The surface that this binder covers on the putative lipopolysaccharide 1,2-glucosyltransferase RfaJ has three parts: a largely nonpolar face made of helices, the exposed edge of a beta strand, and a neighbouring patch of hydrophobic side chains bordered by loops. The binder, a 63-residue miniprotein, lays two helices against the first, pairs a short strand with the second, and drapes its N-terminal loop over the third.

Target sequence: MNKIMNISLISDDKFVTYIATLIVSILKNSSENDKFCFHLIEDGIKDENKNKLLMLKEIKDFEIKFYKPNYKNVEKYKKWQETFKKNGYPIWHYSVFIKLDIPFILKDLDNVLFIDADSIVLNKLNYVFNMDISNHFLICESWYCKGLKNLDPKLYKYILDIGYKNPEYNCVHGAVLLFNIKK

Starting binder sequence: GFKPKNLDDALPIKTYDEESEEDKQVVEDVILEVAKILGDNPELFANEFREMVKGMVMIKPLN

The two are predicted to dock like this:
């Protein structure tokens, strides 16, 4: 009866300890019958560290799948970071934009909960996964990206089309995103 | 502007609250478990991570 809870993560090799901590917090705050599949979009995680993440199954079994980011888009996001820096906008590391690619990388999934790598979960995730989001493509906290309309009008329009009302005022900075990908 | 009510209400995000004994215990249990499984030196790993937690995001969903 229990559906698998699909959780998307983004990490490089330096953040594997953070990812491990997040995964452990999710497992320890779960019920016996809760099942998880972690979808880790990785930017150069070494095999040794991937094996460390697999060792966490000692706590409770789960599935984990590793995905490469779209490197052409990563190069684009690096250019955005430089442009924001030059124009006095907030300087975010380019990896924060990789979450915009989740619906394309994980296109075969239904509901996916993205959580930032430097997060700790303190309670069960069941309520979030049981929410009826059939009328939304994306539910999220606000995020901020001044100037996006001028920098990438196609991405700006895409962000509007997936449910954001004010992309330049509410950019993707939130620690948690809930995607309804099949929509 | 008006933000969607459902996710923000269902999934409150906060910084680490050093005054909450419940939250501190959950975080400590997580740190110790990670250190036990992954640490070459569990004591150093746990100590370093306790300092790092102060800047991390806490996610406390509704039950």
């Amino acid at each position: 009866m229990n559906k698998i809870m699909n959780i998307s993560l983004i990490s490089d090799d330096k953040f594997v300890t953070y990812i491990a901590t997040l995964i452990v917090s999710i497992l320890k705050n779960s019920s016996e019958n809760d099942k998880f599949c972690f979808h880790l979009i990785e930017d150069g995680i070494k095999d040794e560290n991937k094996n460390k993440l697999l060792m966490l199954k000692e706590i409770k079994d789960f599935e984990i799948k590793f995905y490469k980011p779209n490197y052409k888009n990563v190069e684009k996001y690096k250019k955005w970071q430089e442009t924001f820096k030059k124009n006095g906008y907030p300087i975010w590391h380019y990896s924060v934009f990789i979450k915009l690619d989740i619906p394309f990388i994980l296109k075969d999934l239904d509901n996916v909960l993205f959580i930032d790598a430097d997060s700790i979960v303190l309670n069960k995730l069941n309520y979030v996964f049981n929410m009826d989001i059939s009328n939304h493509f994306l539910i999220c906290e606000s995020w901020y990206c001044k100037g996006l309309k001028n920098l990438d009008p196609k991405l700006y329009k895409y962000i509007l089309d997936i449910g954001y009302k004010n992309p330049e005022y509410n950019c993707v900075h939130g620690a948690v995103l809930l995607f309804n990908i099949k929509k | 502007g008006f933000k969607p009510k459902n996710l923000d209400d269902a999934l409150p995000i906060k910084t680490y609250d050093e005054e909450s004994e419940e939250d501190k215990q959950v975080v400590e249990d997580v740190i110790l478990e990670v250190a036990k499984i992954l640490g070459d030196n569990p004591e150093l790993f746990a100590n370093e991570f306790r300092e790092m937690v102060k800047g991390m995001v806490m996610i406390k969903p509704l039950n």

All structures and effects here come from comparing predicted complexes, and none is measured. Each trial alters the running best, which at first is the starting binder. Changed residues always belong to the binder.

Trial 1 changes Val30 to Tyr, Val53 to Ile and Asn63 to Tyr, and the set is predicted to be harmless but no help. On the first helix, Tyr30 leaves target Thr21, reaches Lys28 and Ile120, and hydrogen-bonds to Asn29. Ile53 settles against target Ile120, while Tyr63 trades target Asn123 for Tyr127. Contacts elsewhere both form and lapse, and the starting binder remains the running best.

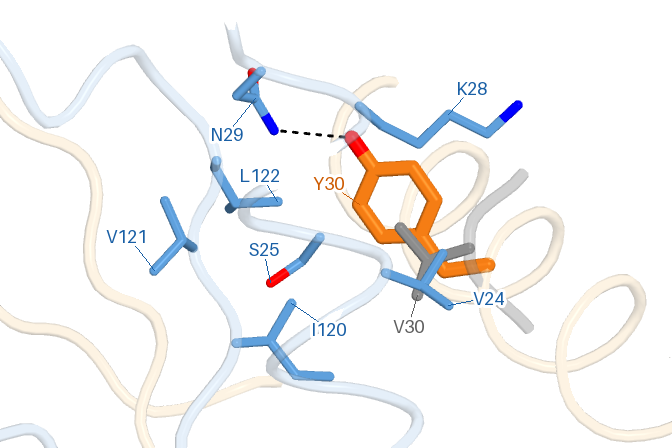
Val30 to Tyr, with the old side chain in gray, the new one in orange, and target residues including Val24, Lys28 and Asn29 in blue. Each close-up shows one of several predicted models, with close polar atoms joined by dashes; the discussion ignores those that don't recur across predictions.

Trial 2, Ala10 to Val with Ile59 to Leu, scores above the running best. In the N-terminal loop, Val10 keeps target Met131 and exchanges Tyr127 for Val128. On the strand, Leu59 preserves the backbone hydrogen bonds to target Ile120 and Leu122 and extends to Ile115. Either change might fill nonpolar space better, and both are carried forward.

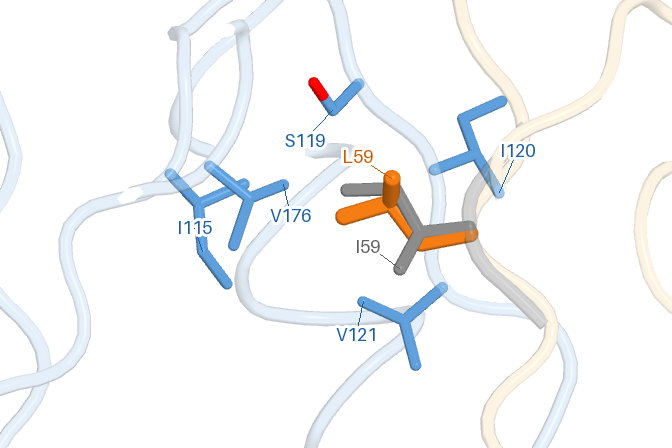
Ile59 to Leu, beside target Ile115, Ser119, Val121 and Val176.

Trial 3 changes Val26, Met58 and Pro61 each to Ile, for a large predicted loss. Ile26 still touches target Leu122, but Ile58 loses target Ile120. Just past the strand, Ile61 keeps its backbone hydrogen bond to target Asn123, while its side chain moves from Asn123 and Lys124 toward Tyr127 and Val128. A poorer fit at 58, at 61 or at both may be responsible.

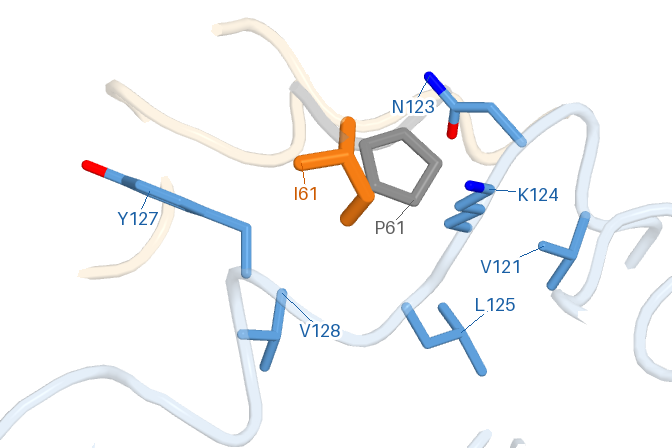
Pro61 to Ile, with target Asn123, Lys124, Leu125, Tyr127 and Val128.

In trial 4, Met56 to Lys alone is predicted to destabilize the complex severely. The methionine, just before the strand, lies among target Tyr18, Asp118, Ser119 and Ile120, and of these the lysine retains only Asp118. Despite the nearby acid, this partly nonpolar niche seems a poor home for a positive charge.

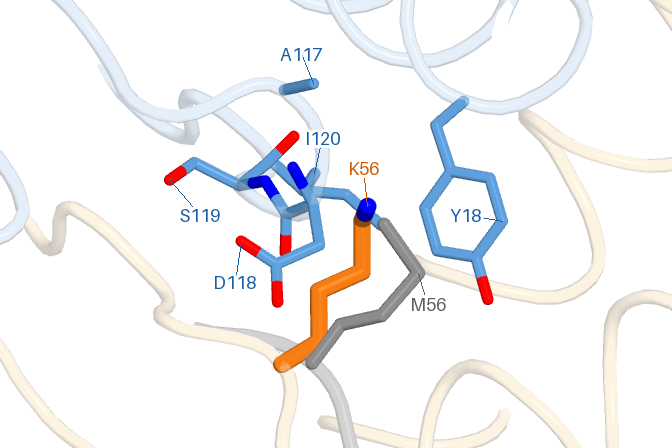
Met56 to Lys, near target Tyr18, Asp118, Ser119 and Ile120.

Trial 5 changes the next residue, Val57 to Lys, and is predicted to be helpful. The backbone still pairs with target Asp118 and Ile120, while the longer side chain adds salt bridges to Asp116 and Asp118 and rests against Ala175. Neighbours in an extended chain point in different directions, which probably explains why lysine suits 57 and not 56. Lys57 joins the running best.

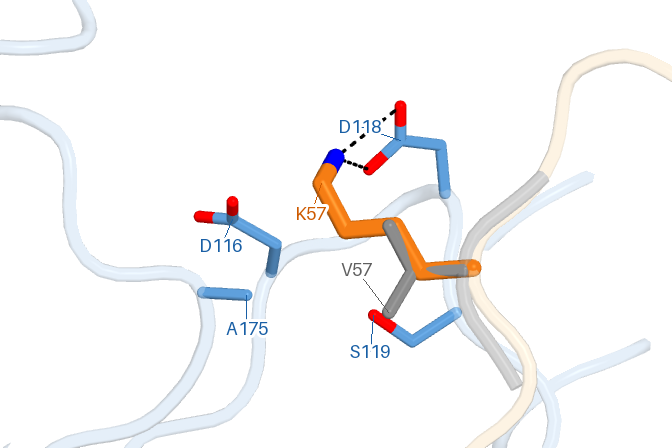
Val57 to Lys, with target Asp116, Asp118, Ser119 and Ala175.

Trial 6 combines Lys3 to Arg, Asp23 to Phe and Val27 to Trp, and scores far below the running best. Arg3 forms a salt bridge with target Asp132, but neither aromatic ring on the first helix finds a steady partner, and binder positions 19 and 23 lose target Leu122. The rings may be too bulky for this end of the helix, though neither is tested alone.

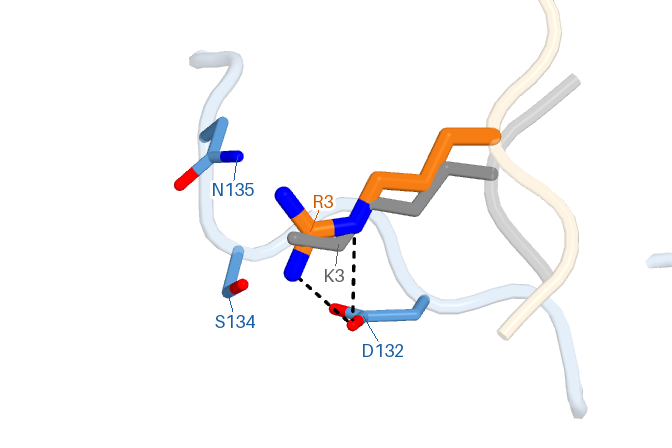
Lys3 to Arg, near target Asp132, Ser134 and Asn135.

Trial 7, Phe2 to Ile with Leu59 to Ile, scores level with the running best. Where the phenylalanine had no lasting contact, Ile2 meets target Tyr127 and makes a backbone hydrogen bond with Asp132. Ile59 keeps the strand pairing but loses target Val121 and Val176. The effects may cancel or may both be small, and neither change is kept.

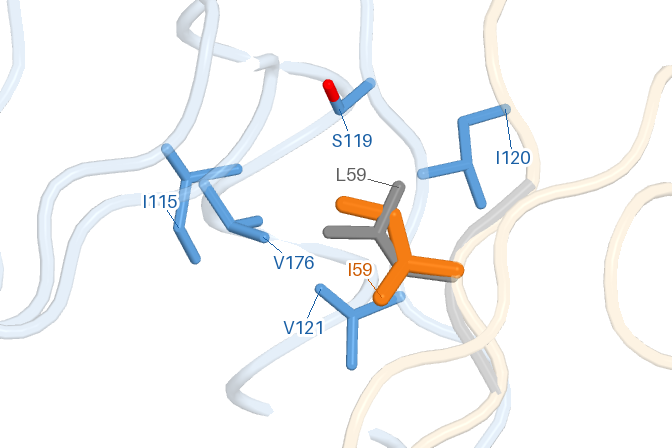
Leu59 to Ile, among target Ser119, Ile120, Val121 and Val176.

Trial 8 makes Phe2 to Asn and Ile37 to Trp, with no clear predicted gain or loss. Asn2 only grazes the target. Trp37 gives up target Met55 and Ile59 for Ala20 and Lys52, hydrogen-bonding to the backbone of the latter. Meanwhile binder Leu38 loses target Lys52, Met55 and Leu56, so the ring appears to win its place at a neighbour's expense.

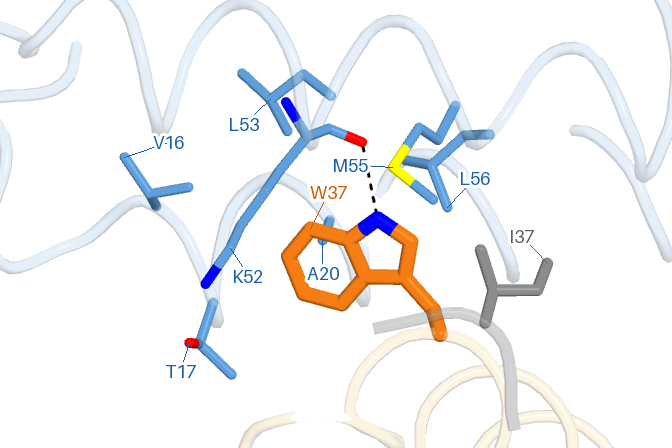
Ile37 to Trp, with target Ala20, Lys52, Met55 and Leu56.

Trial 9, Pro61 to Ala alone, is predicted to be very harmful. The proline nestles against target Val121, Asn123 and Lys124, with a backbone hydrogen bond to Asn123. The alanine variant cannot be placed reliably on the target, so its contacts are unknown. Proline's ring both restricts the backbone and supplies nonpolar surface, and either role could matter here.

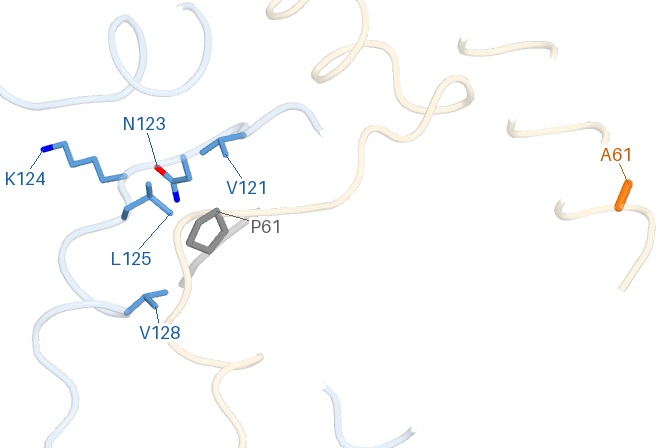
Pro61 to Ala, laid onto the earlier design's pose beside target Val121, Asn123 and Lys124.

Trial 10 brings Asn6 to Val, Glu19 to Ile and Asp23 to Ile, which together are predicted to be neutral. Position 6 still touches target Ser142, and positions 19 and 23 still touch target Leu122. Making these side chains hydrophobic gives them no new partners, and the running best stands.

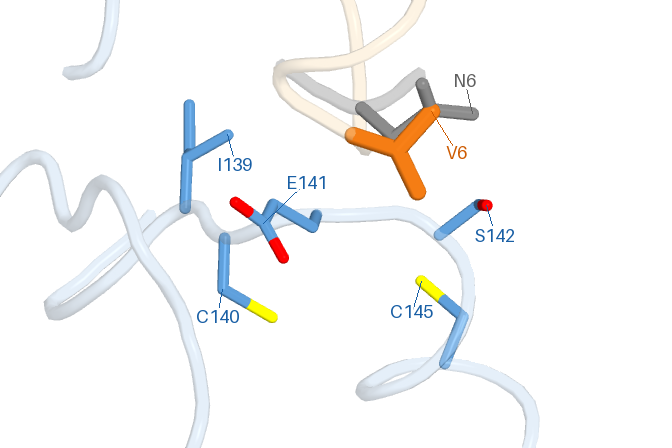
Asn6 to Val, near target Cys140, Glu141 and Ser142.

In trial 11, Leu62 to Met scores about the same as the running best. The leucine only brushes target Lys124 and Tyr127, whereas methionine lies more fully against Tyr127. Closer contact so near the binder's C terminus seems to count for little, and the change is not kept.

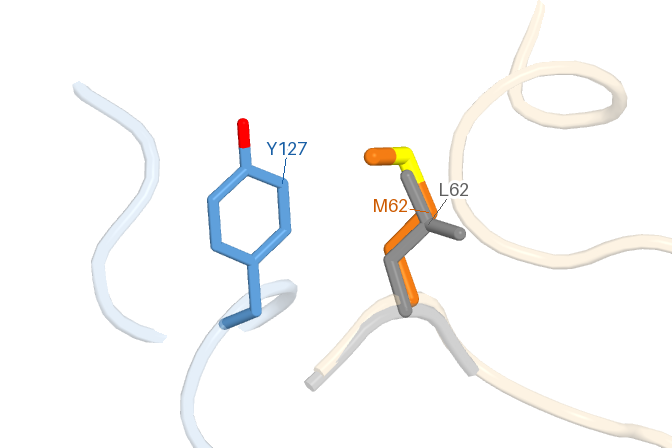
Leu62 to Met, beside target Tyr127.

Trial 12 pairs Lys3 to Arg with Pro61 to Leu and gives a predicted loss. This time Arg3 has no steady partner. Leu61 holds the backbone hydrogen bond to target Asn123, but its side chain leaves Val121, Asn123 and Lys124 for Tyr127. Given trial 9, removing the proline is the likelier cause.

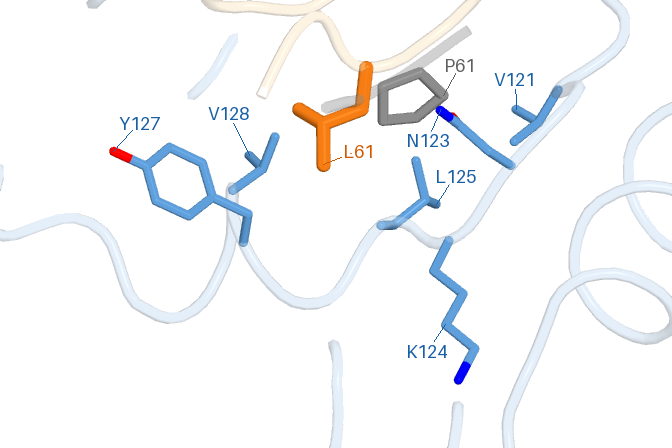
Pro61 to Leu, with target Val121, Asn123, Lys124 and Tyr127.

Trial 13 changes Asp8 to Pro, Lys57 to Met and Leu59 to Val, and is predicted to destabilize the complex greatly. Pro8 loses the hydrogen bonds that aspartate makes to target Ser142. Uncharged Met57 forfeits the salt bridges to target Asp116 and Asp118, and Val59 no longer reaches target Ser119. The strand stays paired, but the binder shifts and its N-terminal loop takes new partners. The lost polar interactions are a plausible cause, although the blame cannot be divided.

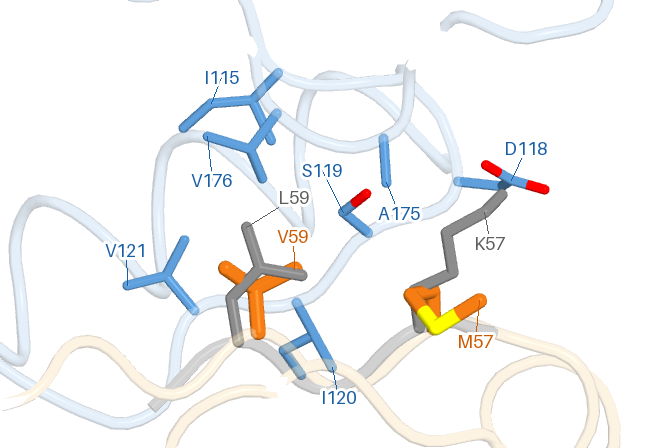
Leu59 to Val and Lys57 to Met, with target Asp118, Ser119, Val121 and Val176.

Trial 14 changes Lys36 to Arg, Phe49 to Leu and Leu59 to Ile, and is predicted to stabilize the complex. Arg36, on the first helix, forms a salt bridge with target Glu58 where lysine had no consistent contact. On the second helix, the smaller Leu49 draws away from target Thr17 and Thr21. Ile59 again keeps the strand pairing while losing target Val121 and Val176. The salt bridge is an appealing explanation, but no variant isolates it. All three changes are carried forward.

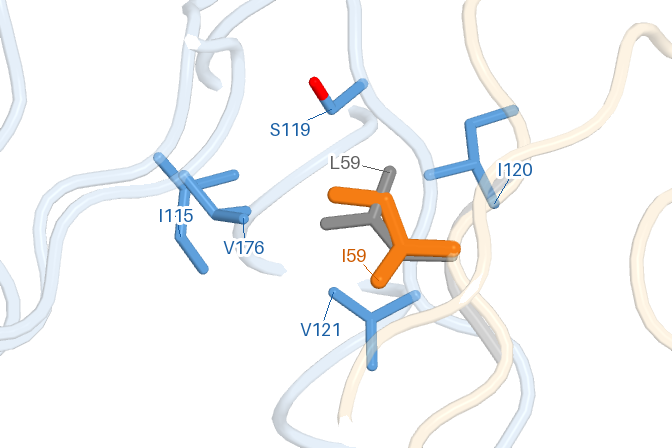
Leu59 to Ile, beside target Ile115, Ser119, Val121 and Val176.

Trial 15, with Pro12 to Glu, Glu19 to Leu and Met56 to Ala, is predicted to be harmless, without improving on the running best. Position 12 stays clear of the target, and Leu19 keeps target Leu122. Ala56 retains only target Ile120, letting go of Tyr18, Asp118 and Ser119. This suggests that the trouble in trial 4 lies more in adding lysine than in removing methionine. However, new contacts here, such as binder Val27 with target Ile120, could mask a cost.

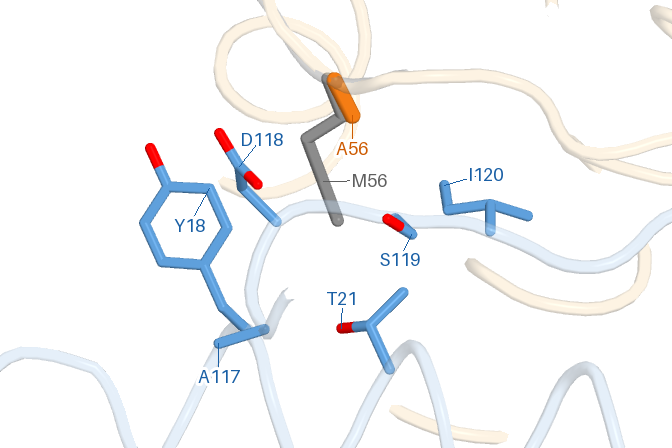
Met56 to Ala, near target Tyr18, Asp118, Ser119 and Ile120.

The best design overall is that of trial 14, which scores far above the start and has a confidently predicted interface. It differs from the start by Ala10 to Val, Lys36 to Arg, Phe49 to Leu and Val57 to Lys, with position 59 back at isoleucine.

Final binder sequence: GFKPKNLDDVLPIKTYDEESEEDKQVVEDVILEVARILGDNPELFANELREMVKGMKMIKPLN

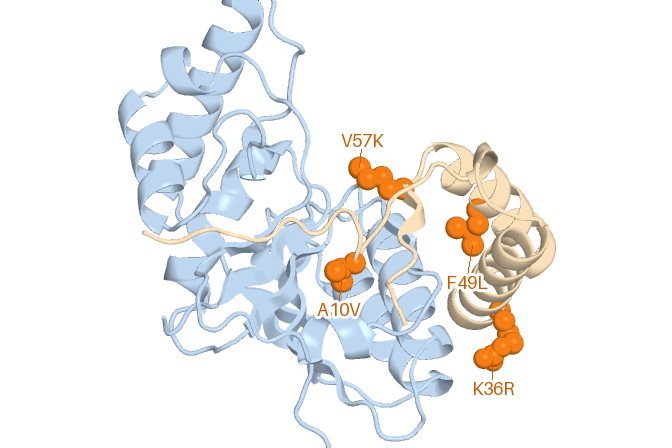
The whole final complex, with the target in pale blue, the binder in pale orange, and side chains that differ from the start as orange spheres.

For this target, the predictions favor a binder strand at 57 to 59 that pairs with the backbone of target Asp118, Ile120 and Leu122. The clearest side-chain preferences are lysine at binder position 57, facing target Asp116 and Asp118, and proline at 61, against the target loop around Asn123. Either isoleucine or leucine serves at binder position 59.

Around this core, the favored design covers the target's helices with nonpolar Val30, Val34, Ile37, Leu38 and Met52, and sets Glu33 and Arg36 opposite target Lys28 and Glu58. Its loop places Leu7, Val10 and Leu11 on the hydrophobic patch, while its Asp8 hydrogen-bonds to target Ser142. These features rest on modelled contacts and combined changes, so they are less certain.

The predictions argue against replacing the binder's Pro61 or putting lysine at 56. More tentatively, they disfavor large aromatics at 23 and 27, and stripping the polar side chains from 8 and 57.